The surface that this nanobody covered on signal peptidase I from Gammaproteobacteria was made up of a short strand, the loops around it and nearby helical turns. It offered backbone groups for hydrogen bonding, along with a mix of aromatic, polar and charged side chains.

Target sequence: MGLLAAIMLAVYLANPFGTASLDPRARLLGVALYKIPSRSMEPTLQQGDFILANAARYAFADPQVGDLVVFRFPPQRSIAYVKRIAGIPGDRVRIDGGRLYVNERPVTEPYLAQQALRQPESLRMAERTVPAGQYFMLGDNRDNSNDSRYWGYVPRADLVGRVFAVWYAEDTRRIGSVR

Starting nanobody sequence: QVQLVESGGGLVQAGGSLRLSCAASGLTLSTHFTAWFRRAPGKEREFVAAISPGRGSTYYADSVKGRFTISRDHAKNTVSLQMNSLRPEDTAVYYCAASEPPEDLRLRRPGDYDYWGQGTRVTVSA

Co-folded model of the target and the binder:
């Protein structure tokens, strides 16, 4: 039936979820699948984990500080990254003593508890104001993360979706919901 | 085929200046981490300076901060290191290195860089 195919193509091109993904599953079904290739989100996500992201999420809600997101890497948009939002539009974001502050309030970051932060950019970052329509990203593995501290902000149009689950992990106890 | 070629090394007196250049072929430097490392005789490679992809935030070893400036020329696909107020302890072979832009941080560790040049010798006489 050519009508169904034409409808699916039109929906794909219209991209009603507003996802940065070009994958039909993301654009038509709101689901993005991604294999974690790095250690930058340890301990929350491990290298080799397979994750699920809700690619429809940000059509219905705004991204928030603390969201795990898949996005296109702005310096080279063919590459997808996974990071945690540390600042939304208008937020003032700084790091002092290894502690993240958003609008002068400390952010609870339990994934840092067992990390001995050593990089200067993990211990201190001068205050930045997040521009309109853009987001500031940090990796949970703070010393080993190529994130907004080094390459700047992510436009909303580059967001693929919000990560909500690990569906495969070497340690099966880690399969399930993730925050 | 990726190649990095350094140039600009030479002999200079203490207090003098040199500008090193690194020309890249087979990759676009503005989308890669690029760094300068140096190796003095009998020593291991030491981080000197790095420039990140995109906006090009710059990072320096404490021993060179305020004296050296790393910069990138997108049009020429080159990265340069301006070295001012040179000291005899800056004597070394200087290497240009580049890394694919991984999710992991690659600024200061030589083992994490994928591409290396052959090096250019800088000698600073007393």
């Amino acid at each position: 039936m050519g009508l169904l195919a034409a409808i699916m193509l039109a929906v794909y091109l219209a991209n009603p979820f507003g996802t940065a993904s070009l994958d039909p599953r993301a654009r038509l079904l709101g689901v993005a699948l991604y294999k974690i290739p790095s250690r930058s989100m340890e301990p929350t996500l491990q290298q080799g984990d397979f994750i699920l992201a809700n690619a429809a999420r940000y059509a219905f809600a705004d991204p928030q500080v603390g969201d795990l997101v898949v996005f296109r890497f702005p310096p080279q948009r063919s590459i997808a990254y996974v990071k945690r939002i540390a600042g939304i539009p208008g937020d003032r974001v700084r790091i002092d003593g290894g502690r993240l502050y958003v609008n002068e309030r400390p952010v609870t970051e339990p994934y840092l508890a067992q990390q001995a932060l050593r990089q200067p950019e993990s211990l201190r970052m001068a205050e930045r104001t997040v521009p309109a329509g853009q987001y500031f990203m940090l990796g949970d593995n703070r010393d080993n993360s190529n994130d907004s501290r080094y390459w700047g902000y992510v436009p909303r149009a580059d967001l693929v979706g919000r990560v909500f689950a690990v569906w495969y992990a070497e340690d099966t106890r880690r399969i399930g919901s993730v925050r | 085929q990726v190649q990095l070629v350094e140039s600009g090394g030479g002999l200079v007196q203490a207090g003098g200046s040199l500008r090193l250049s690194c020309a890249a072929s087979g990759l676009t430097l503005s989308t890669h981490f690029t760094a300068w490392f140096r190796r003095a005789p009998g020593k291991e490679r030491e981080f000197v300076a790095a420039i990140s992809p995109g906006r090009g935030s710059t990072y320096y070893a404490d021993s060179v901060k305020g004296r050296f400036t790393i910069s990138r020329d997108h049009a020429k696909n080159t990265v340069s290191l301006q070295m001012n107020s040179l000291r005899p302890e800056d004597t070394a072979v200087y290497y240009c290195a580049a890394s694919e832009p991984p999710e992991d941080l690659r600024l200061r560790r030589p083992g994490d860089y994928d591409y290396w040049g052959q090096g250019t010798r800088v000698t600073v006489s007393a």

Residues are numbered sequentially along each chain, not by an antibody scheme. At the start, the binder's CDR3 lay against the target's Tyr81 to Lys83 strand and the loops around Ser38 and Asn144, while CDR2 met target Tyr150. Each variant was made from the best design so far, called the reference, and compared with it. All structures and outcomes here were computed, and none was measured in an experiment.

## Variant 1: p.Leu105Ile

Leu105 in CDR3 rested against target Asn144, Ser145 and Tyr150, with its backbone hydrogen-bonded to Asn144. The model said that p.Leu105Ile strengthened the interface, and the variant became the reference. Isoleucine lay against target Asn146 instead. Branching closer to the backbone may have suited this loop, although the contacts alone did not explain the gain.

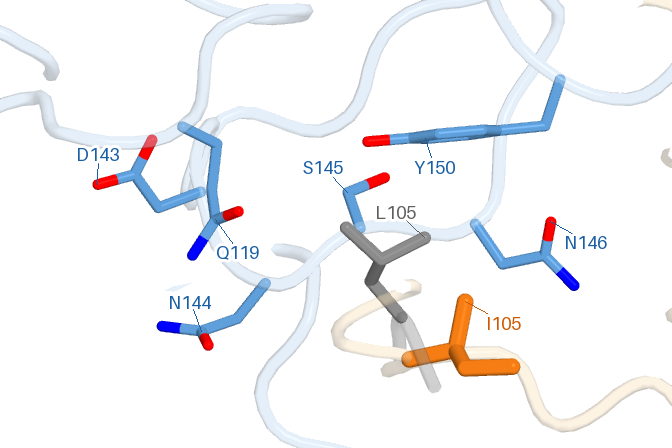
Binder change p.Leu105Ile near target Asn144, Asn146 and Tyr150, with the old side chain gray, the new one orange and target residues blue. Throughout, dashed lines are the polar contacts of just the one model drawn; some don't hold up in repeat predictions, and the text doesn't count them.

## Variant 2: p.Arg108Gln

Arg108 in CDR3 touched target Pro120 and formed a salt bridge with Glu121. For p.Arg108Gln, the predicted binding verdict was strongly unfavorable. The model could not place the variant on the target with confidence. Glutamine is shorter and uncharged, so loss of the pairing with the target's carboxylate was a likely cause.

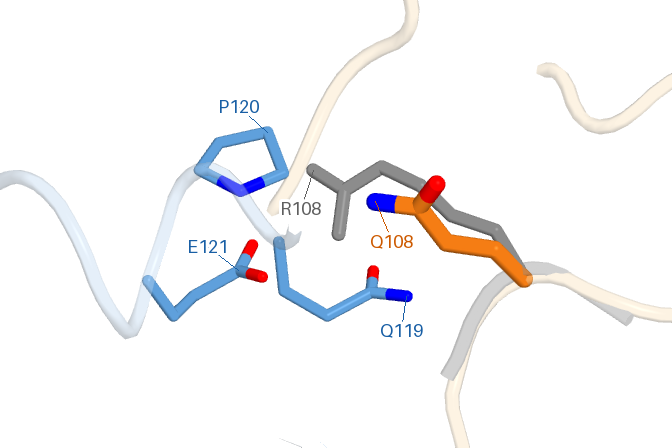
The p.Arg108Gln variant laid onto the reference pose, beside target Gln119, Pro120 and Glu121.

## Variant 3: p.Pro53Gly

Pro53 in CDR2 sat against target Phe73 and Pro75. The p.Pro53Gly variant was predicted to be a far worse binder than the reference, and no reliable arrangement of the complex emerged. Glycine probably cost both the nonpolar contact with these target rings and the stiffness that proline gave CDR2.

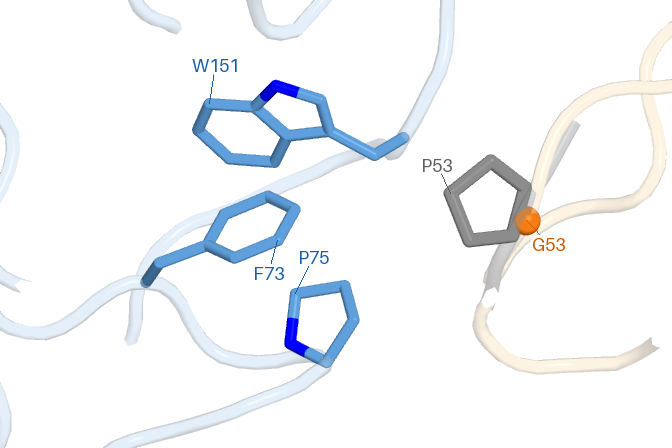
Binder change p.Pro53Gly with target Phe73, Pro75 and Trp151.

## Variant 4: p.Arg106Leu

Arg106 in CDR3 leaned on target Asn144. Compared with the reference, p.Arg106Leu was predicted to reduce affinity. Leucine touched target Ser145, Asn146 and Tyr150 and bonded to Asn144 through its backbone, but the binder shifted. CDR2 gained contacts with target Pro75, Gln76 and Ile79, while binder Phe33 and Ser52 lost their hold on target Tyr150. Accommodating the leucine seemed to cost more than it returned.

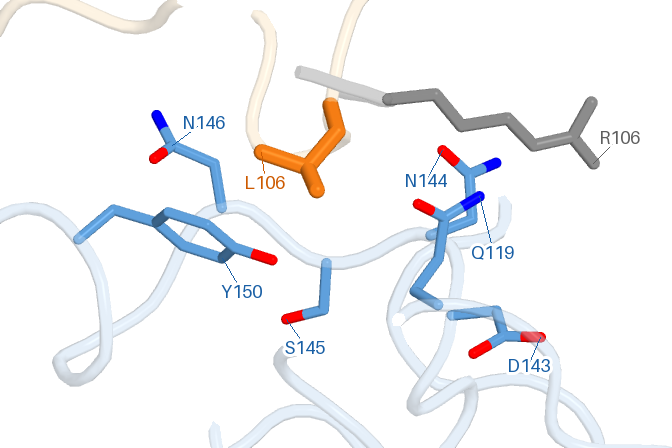
Binder change p.Arg106Leu with target Asn144, Ser145, Asn146 and Tyr150.

## Variant 5: p.Tyr59Glu

Tyr59 in CDR2 lay against target Glu121 and Tyr150 and hydrogen-bonded to the backbone of Arg149. According to the model, p.Tyr59Glu greatly weakened the interface, leaving the binder's position uncertain. The change removed an aromatic ring and would have put a negative charge near target Glu121, and either could have contributed.

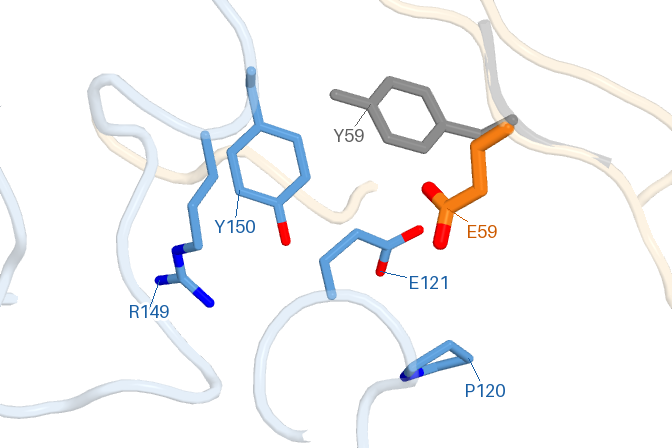
The p.Tyr59Glu variant laid onto the reference pose, beside target Glu121, Arg149 and Tyr150.

## Variant 6: p.Glu103Thr

Glu103 in CDR3 packed against target Pro37 and Tyr81 and hydrogen-bonded to Ser38, while its backbone bonded to Lys83 and Asn146. The computed verdict on binding for p.Glu103Thr was strongly unfavorable. There was no trustworthy complex to inspect. Short, branched threonine probably could not match the reach of glutamate, and may also have disturbed the backbone bonds.

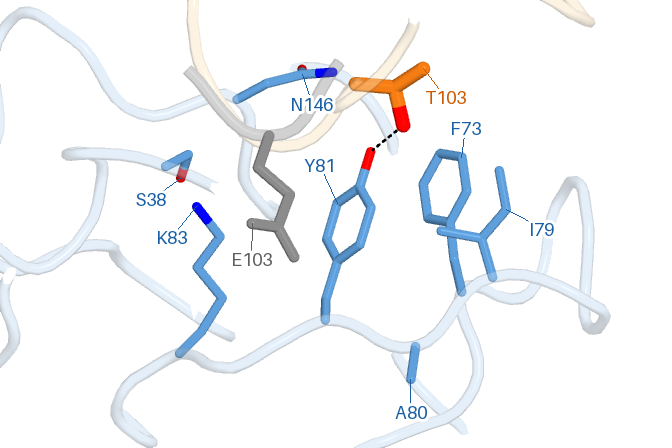
Binder change p.Glu103Thr with target Ser38, Tyr81, Lys83 and Asn146.

## Variant 7: p.Ser52Met

Ser52 in CDR2 touched target Tyr150 and hydrogen-bonded to its backbone. The p.Ser52Met variant was modelled as a much poorer binder than the reference and could not be positioned reliably. Methionine lacks the hydroxyl for that bond and was probably too bulky for so close an approach.

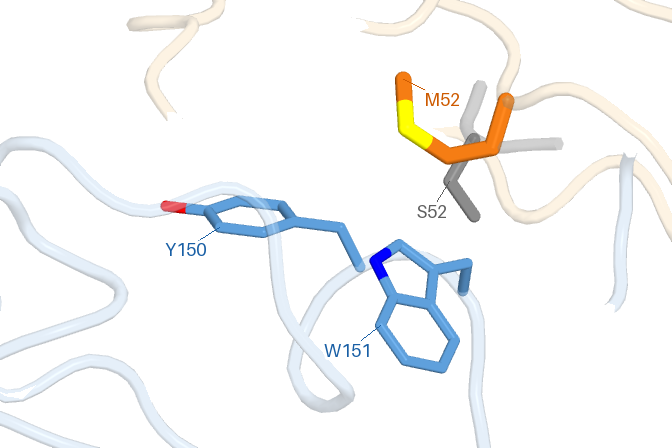
Binder change p.Ser52Met with target Tyr150 and Trp151.

## Variant 8: p.Arg55Ile

Arg55 in CDR2 sat near another positive charge, target Arg128. Relative to the reference, p.Arg55Ile was predicted to enhance affinity, and it was carried forward. Isoleucine settled against target Tyr150 and Trp151. The likely benefit was twofold: relief of charge repulsion, and a nonpolar side chain to cover aromatic surface.

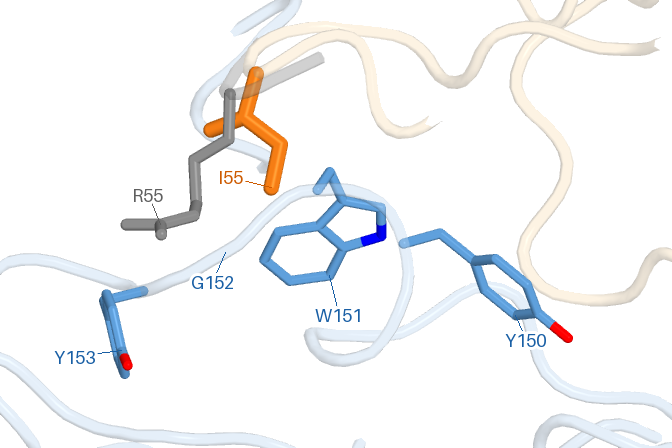
Binder change p.Arg55Ile with target Tyr150, Trp151, Gly152 and Tyr153.

## Variant 9: p.Tyr59Asn

In the new reference, binder Tyr59 still contacted target Glu121 and Tyr150. The model indicated that p.Tyr59Asn weakened the interface. Asparagine kept the contact with Glu121 but lost Tyr150, and a new contact between binder Ile55 and target Gly152 did not compensate. Since a neutral replacement also fell short, the tyrosine ring itself seemed to matter.

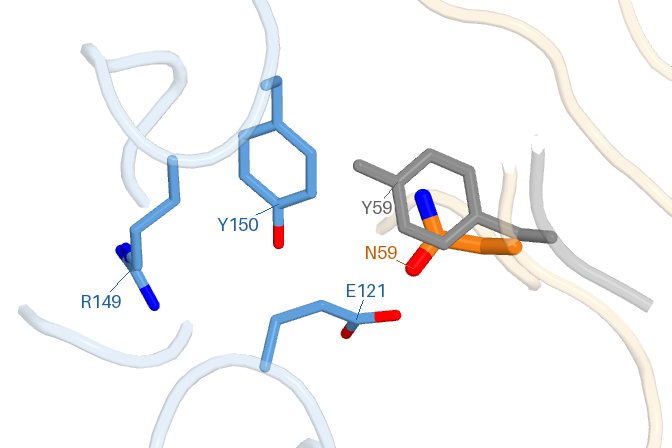
Binder change p.Tyr59Asn with target Glu121, Arg149 and Tyr150.

## Variant 10: p.Pro102Ala

Pro102 in CDR3 hydrogen-bonded through its backbone to target Tyr81 and Asn146. For p.Pro102Ala, the predicted binding verdict was strongly favorable, and this variant became the reference. Alanine kept both bonds. Binder Asp104 gained hydrogen bonds to target Ser40 and Asn144 but left Ser38, and binder Ile55 reached target Gly152. Binder Pro101 and Glu103 lost bonds to target Tyr81 and Val82, respectively. Removing the proline ring may have let CDR3 settle more comfortably, though this mixed exchange hardly explained so large a gain.

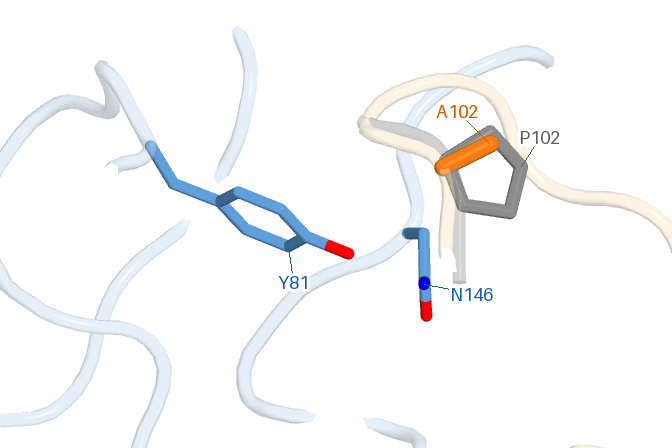
Binder change p.Pro102Ala with target Tyr81 and Asn146.

## Variant 11: p.His32Arg

His32 in CDR1 only grazed target Gln76. The p.His32Arg variant was predicted to be a better binder than the reference and replaced it. Arginine itself made no consistent contact with the target. Binder Thr31 moved from target Pro75 to a hydrogen bond with Gln76, and binder Phe33 met target Asn146, while binder Ile55 and Pro101 left target Gly152 and Phe73, respectively. The benefit was probably indirect, through the neighbouring CDR1 residues.

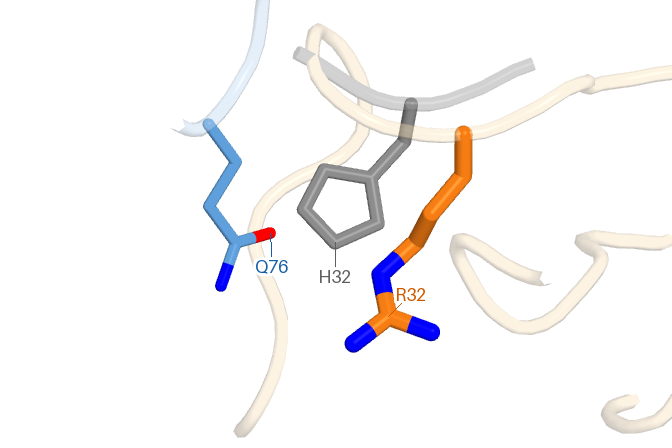
Binder change p.His32Arg with target Gln76.

## Variant 12: p.Ile105Arg

Binder Ile105 now touched target Asn146 and bonded to Asn144 through its backbone. Against the reference, p.Ile105Arg was predicted to lower affinity. Arginine kept that bond, touched target Asn144 and Ser145, hydrogen-bonded to Gln119 and Tyr150, and formed a salt bridge with Glu121. Binder Asp104 also gained backbone partners in target Arg39 and Ser40. However, binder Pro101 and Glu103 lost bonds to the target strand, and binder Arg106 left target Asn144. The cost of confining a long, charged side chain may have outweighed its new contacts.

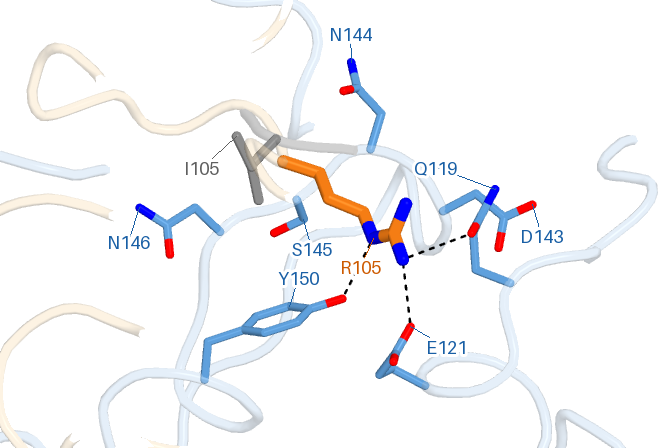
Binder change p.Ile105Arg with target Gln119, Glu121, Asn144 and Tyr150.

## Variant 13: p.Ala102Ile

Binder Ala102 held target Tyr81 and Asn146 through backbone hydrogen bonds. The model said that p.Ala102Ile left the interface about as strong as before, so alanine stayed. Isoleucine made the same bonds, and binder Glu103 and Asp104 gained bonds to target Ser38 and Arg39, respectively. This position seemed to work through its backbone, with the earlier gain owing more to losing proline than to the small size of alanine.

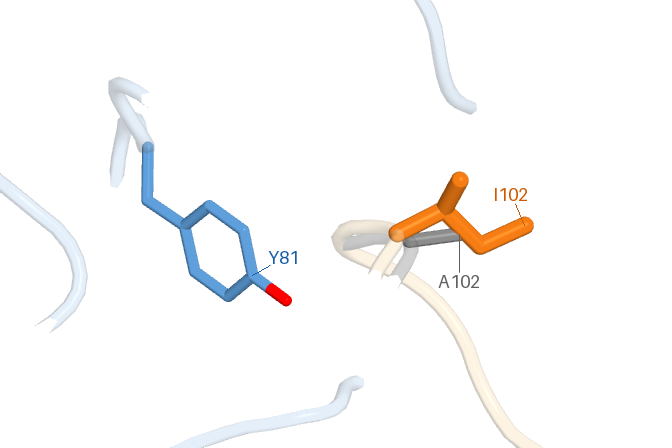
Binder change p.Ala102Ile with target Tyr81.

## Variant 14: p.Glu103His

Binder Glu103 lay against target Pro37 and Tyr81, bonded to the backbone of Val82, and used its own backbone to hold Lys83 and Asn146. The computed binding verdict on p.Glu103His was unfavorable. Histidine only brushed target Tyr81 and Asn146, and binder Ala102 lost its bonds to both. Neighbouring CDR3 residues picked up target Gln76, Ile79 and Ser38. The ring probably fitted poorly where glutamate had reached in, unseating the adjacent backbone.

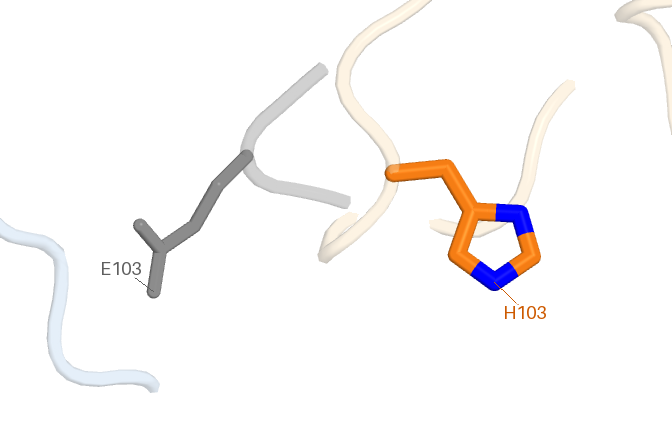
Binder change p.Glu103His, with the old binder laid onto the new pose and no target residue near enough to draw.

## Variant 15: p.Ile55Val

Ile55 in CDR2 covered target Tyr150 and Trp151. The p.Ile55Val variant was predicted to bind about as well as the reference, which was retained. Valine touched only Trp151, and binder Phe33 lost contact with target Asn146. A smaller nonpolar residue apparently sufficed, perhaps because it too avoided the repulsion that arginine had faced.

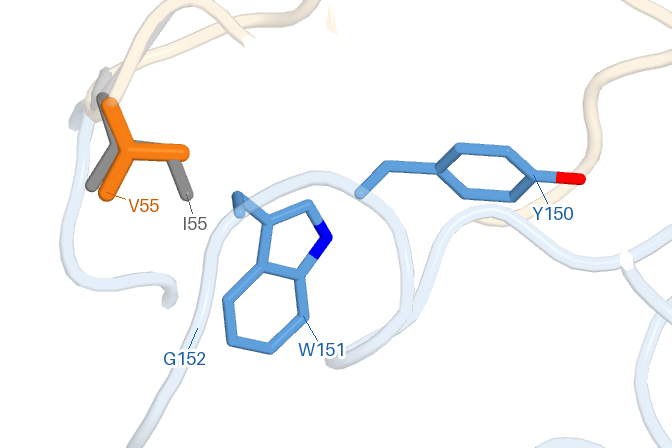
Binder change p.Ile55Val with target Tyr150, Trp151 and Gly152.

## Variant 16: p.Asp104Gln

Asp104 in CDR3 rested against target Ser38 and Asn144. Compared with the reference, p.Asp104Gln was predicted to roughly preserve affinity, and it was not adopted. Glutamine kept both contacts and bonded to the backbone of target Arg39, while binder Glu103 gained a bond to target Ser38. A negative charge therefore seemed dispensable at this polar site.

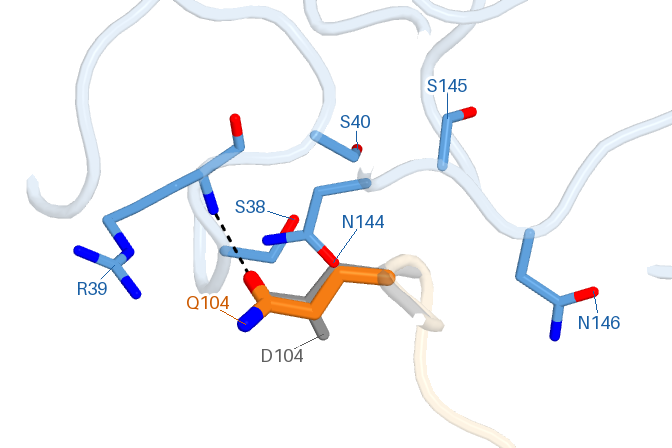
Binder change p.Asp104Gln with target Ser38, Arg39, Ser40 and Asn144.

## Variant 17: p.Glu103Ile

Binder Glu103 still linked target Pro37, the Tyr81 to Lys83 strand and Asn146. In the model, p.Glu103Ile severely weakened the interface. Isoleucine made only glancing contact with target Tyr81 and Asn146. Binder Thr31 lost its bond to target Gln76, although binder Asp104 gained one to target Arg39. As with threonine, a branched side chain seemed unable to supply the length and polar tip of glutamate.

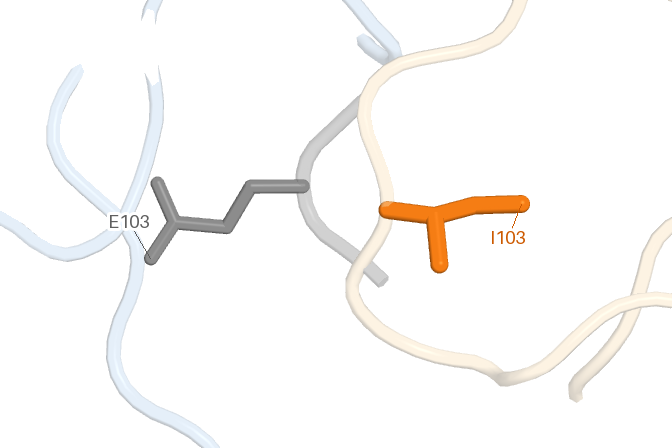
Binder change p.Glu103Ile, with the old binder laid onto the new pose and no target residue within drawing range.

## The resulting design

The best design carried p.His32Arg + p.Arg55Ile + p.Pro102Ala + p.Leu105Ile. It was predicted to bind far better than the starting nanobody, and its interface was modelled with confidence.

Final sequence: QVQLVESGGGLVQAGGSLRLSCAASGLTLSTRFTAWFRRAPGKEREFVAAISPGIGSTYYADSVKGRFTISRDHAKNTVSLQMNSLRPEDTAVYYCAASEPAEDIRLRRPGDYDYWGQGTRVTVSA

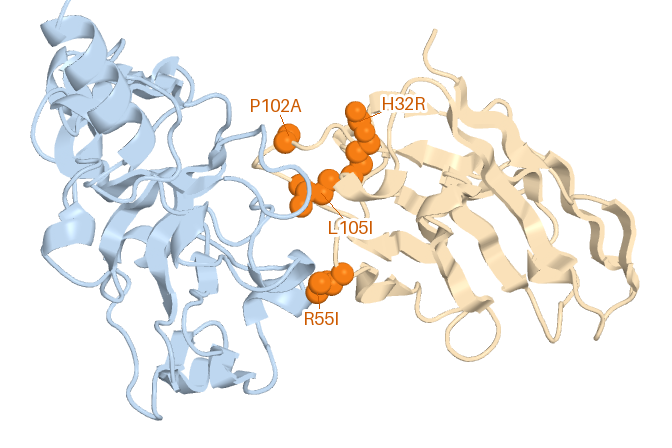
The whole final complex, with the target pale blue, the binder pale orange and the side chains that differ from the start as orange spheres.

## What the predictions favored

The modelled interface centred on binder positions 101 to 105, whose backbone bonded to the target's Tyr81 strand and Asn144 loop. The predictions favored glutamate at 103 over threonine, histidine or isoleucine, alanine or isoleucine over proline at 102, and isoleucine over leucine or arginine at 105. Position 104 accepted aspartate or glutamine. Arginine was preferred to leucine at 106 and to glutamine at 108, where it paired with target Glu121.

In CDR2, the predictions favored a small hydrogen-bonding serine at 52, proline at 53 against target Phe73 and Pro75, nonpolar isoleucine or valine at 55 beside target Trp151, and tyrosine at 59 against target Tyr150. Arginine at 32 in CDR1 appeared to help indirectly.

They argued against like charges near target Arg128 or Glu121, bulk at binder position 52, glycine at 53, and new contacts gained at the expense of existing bonds to the target's strand or Tyr150.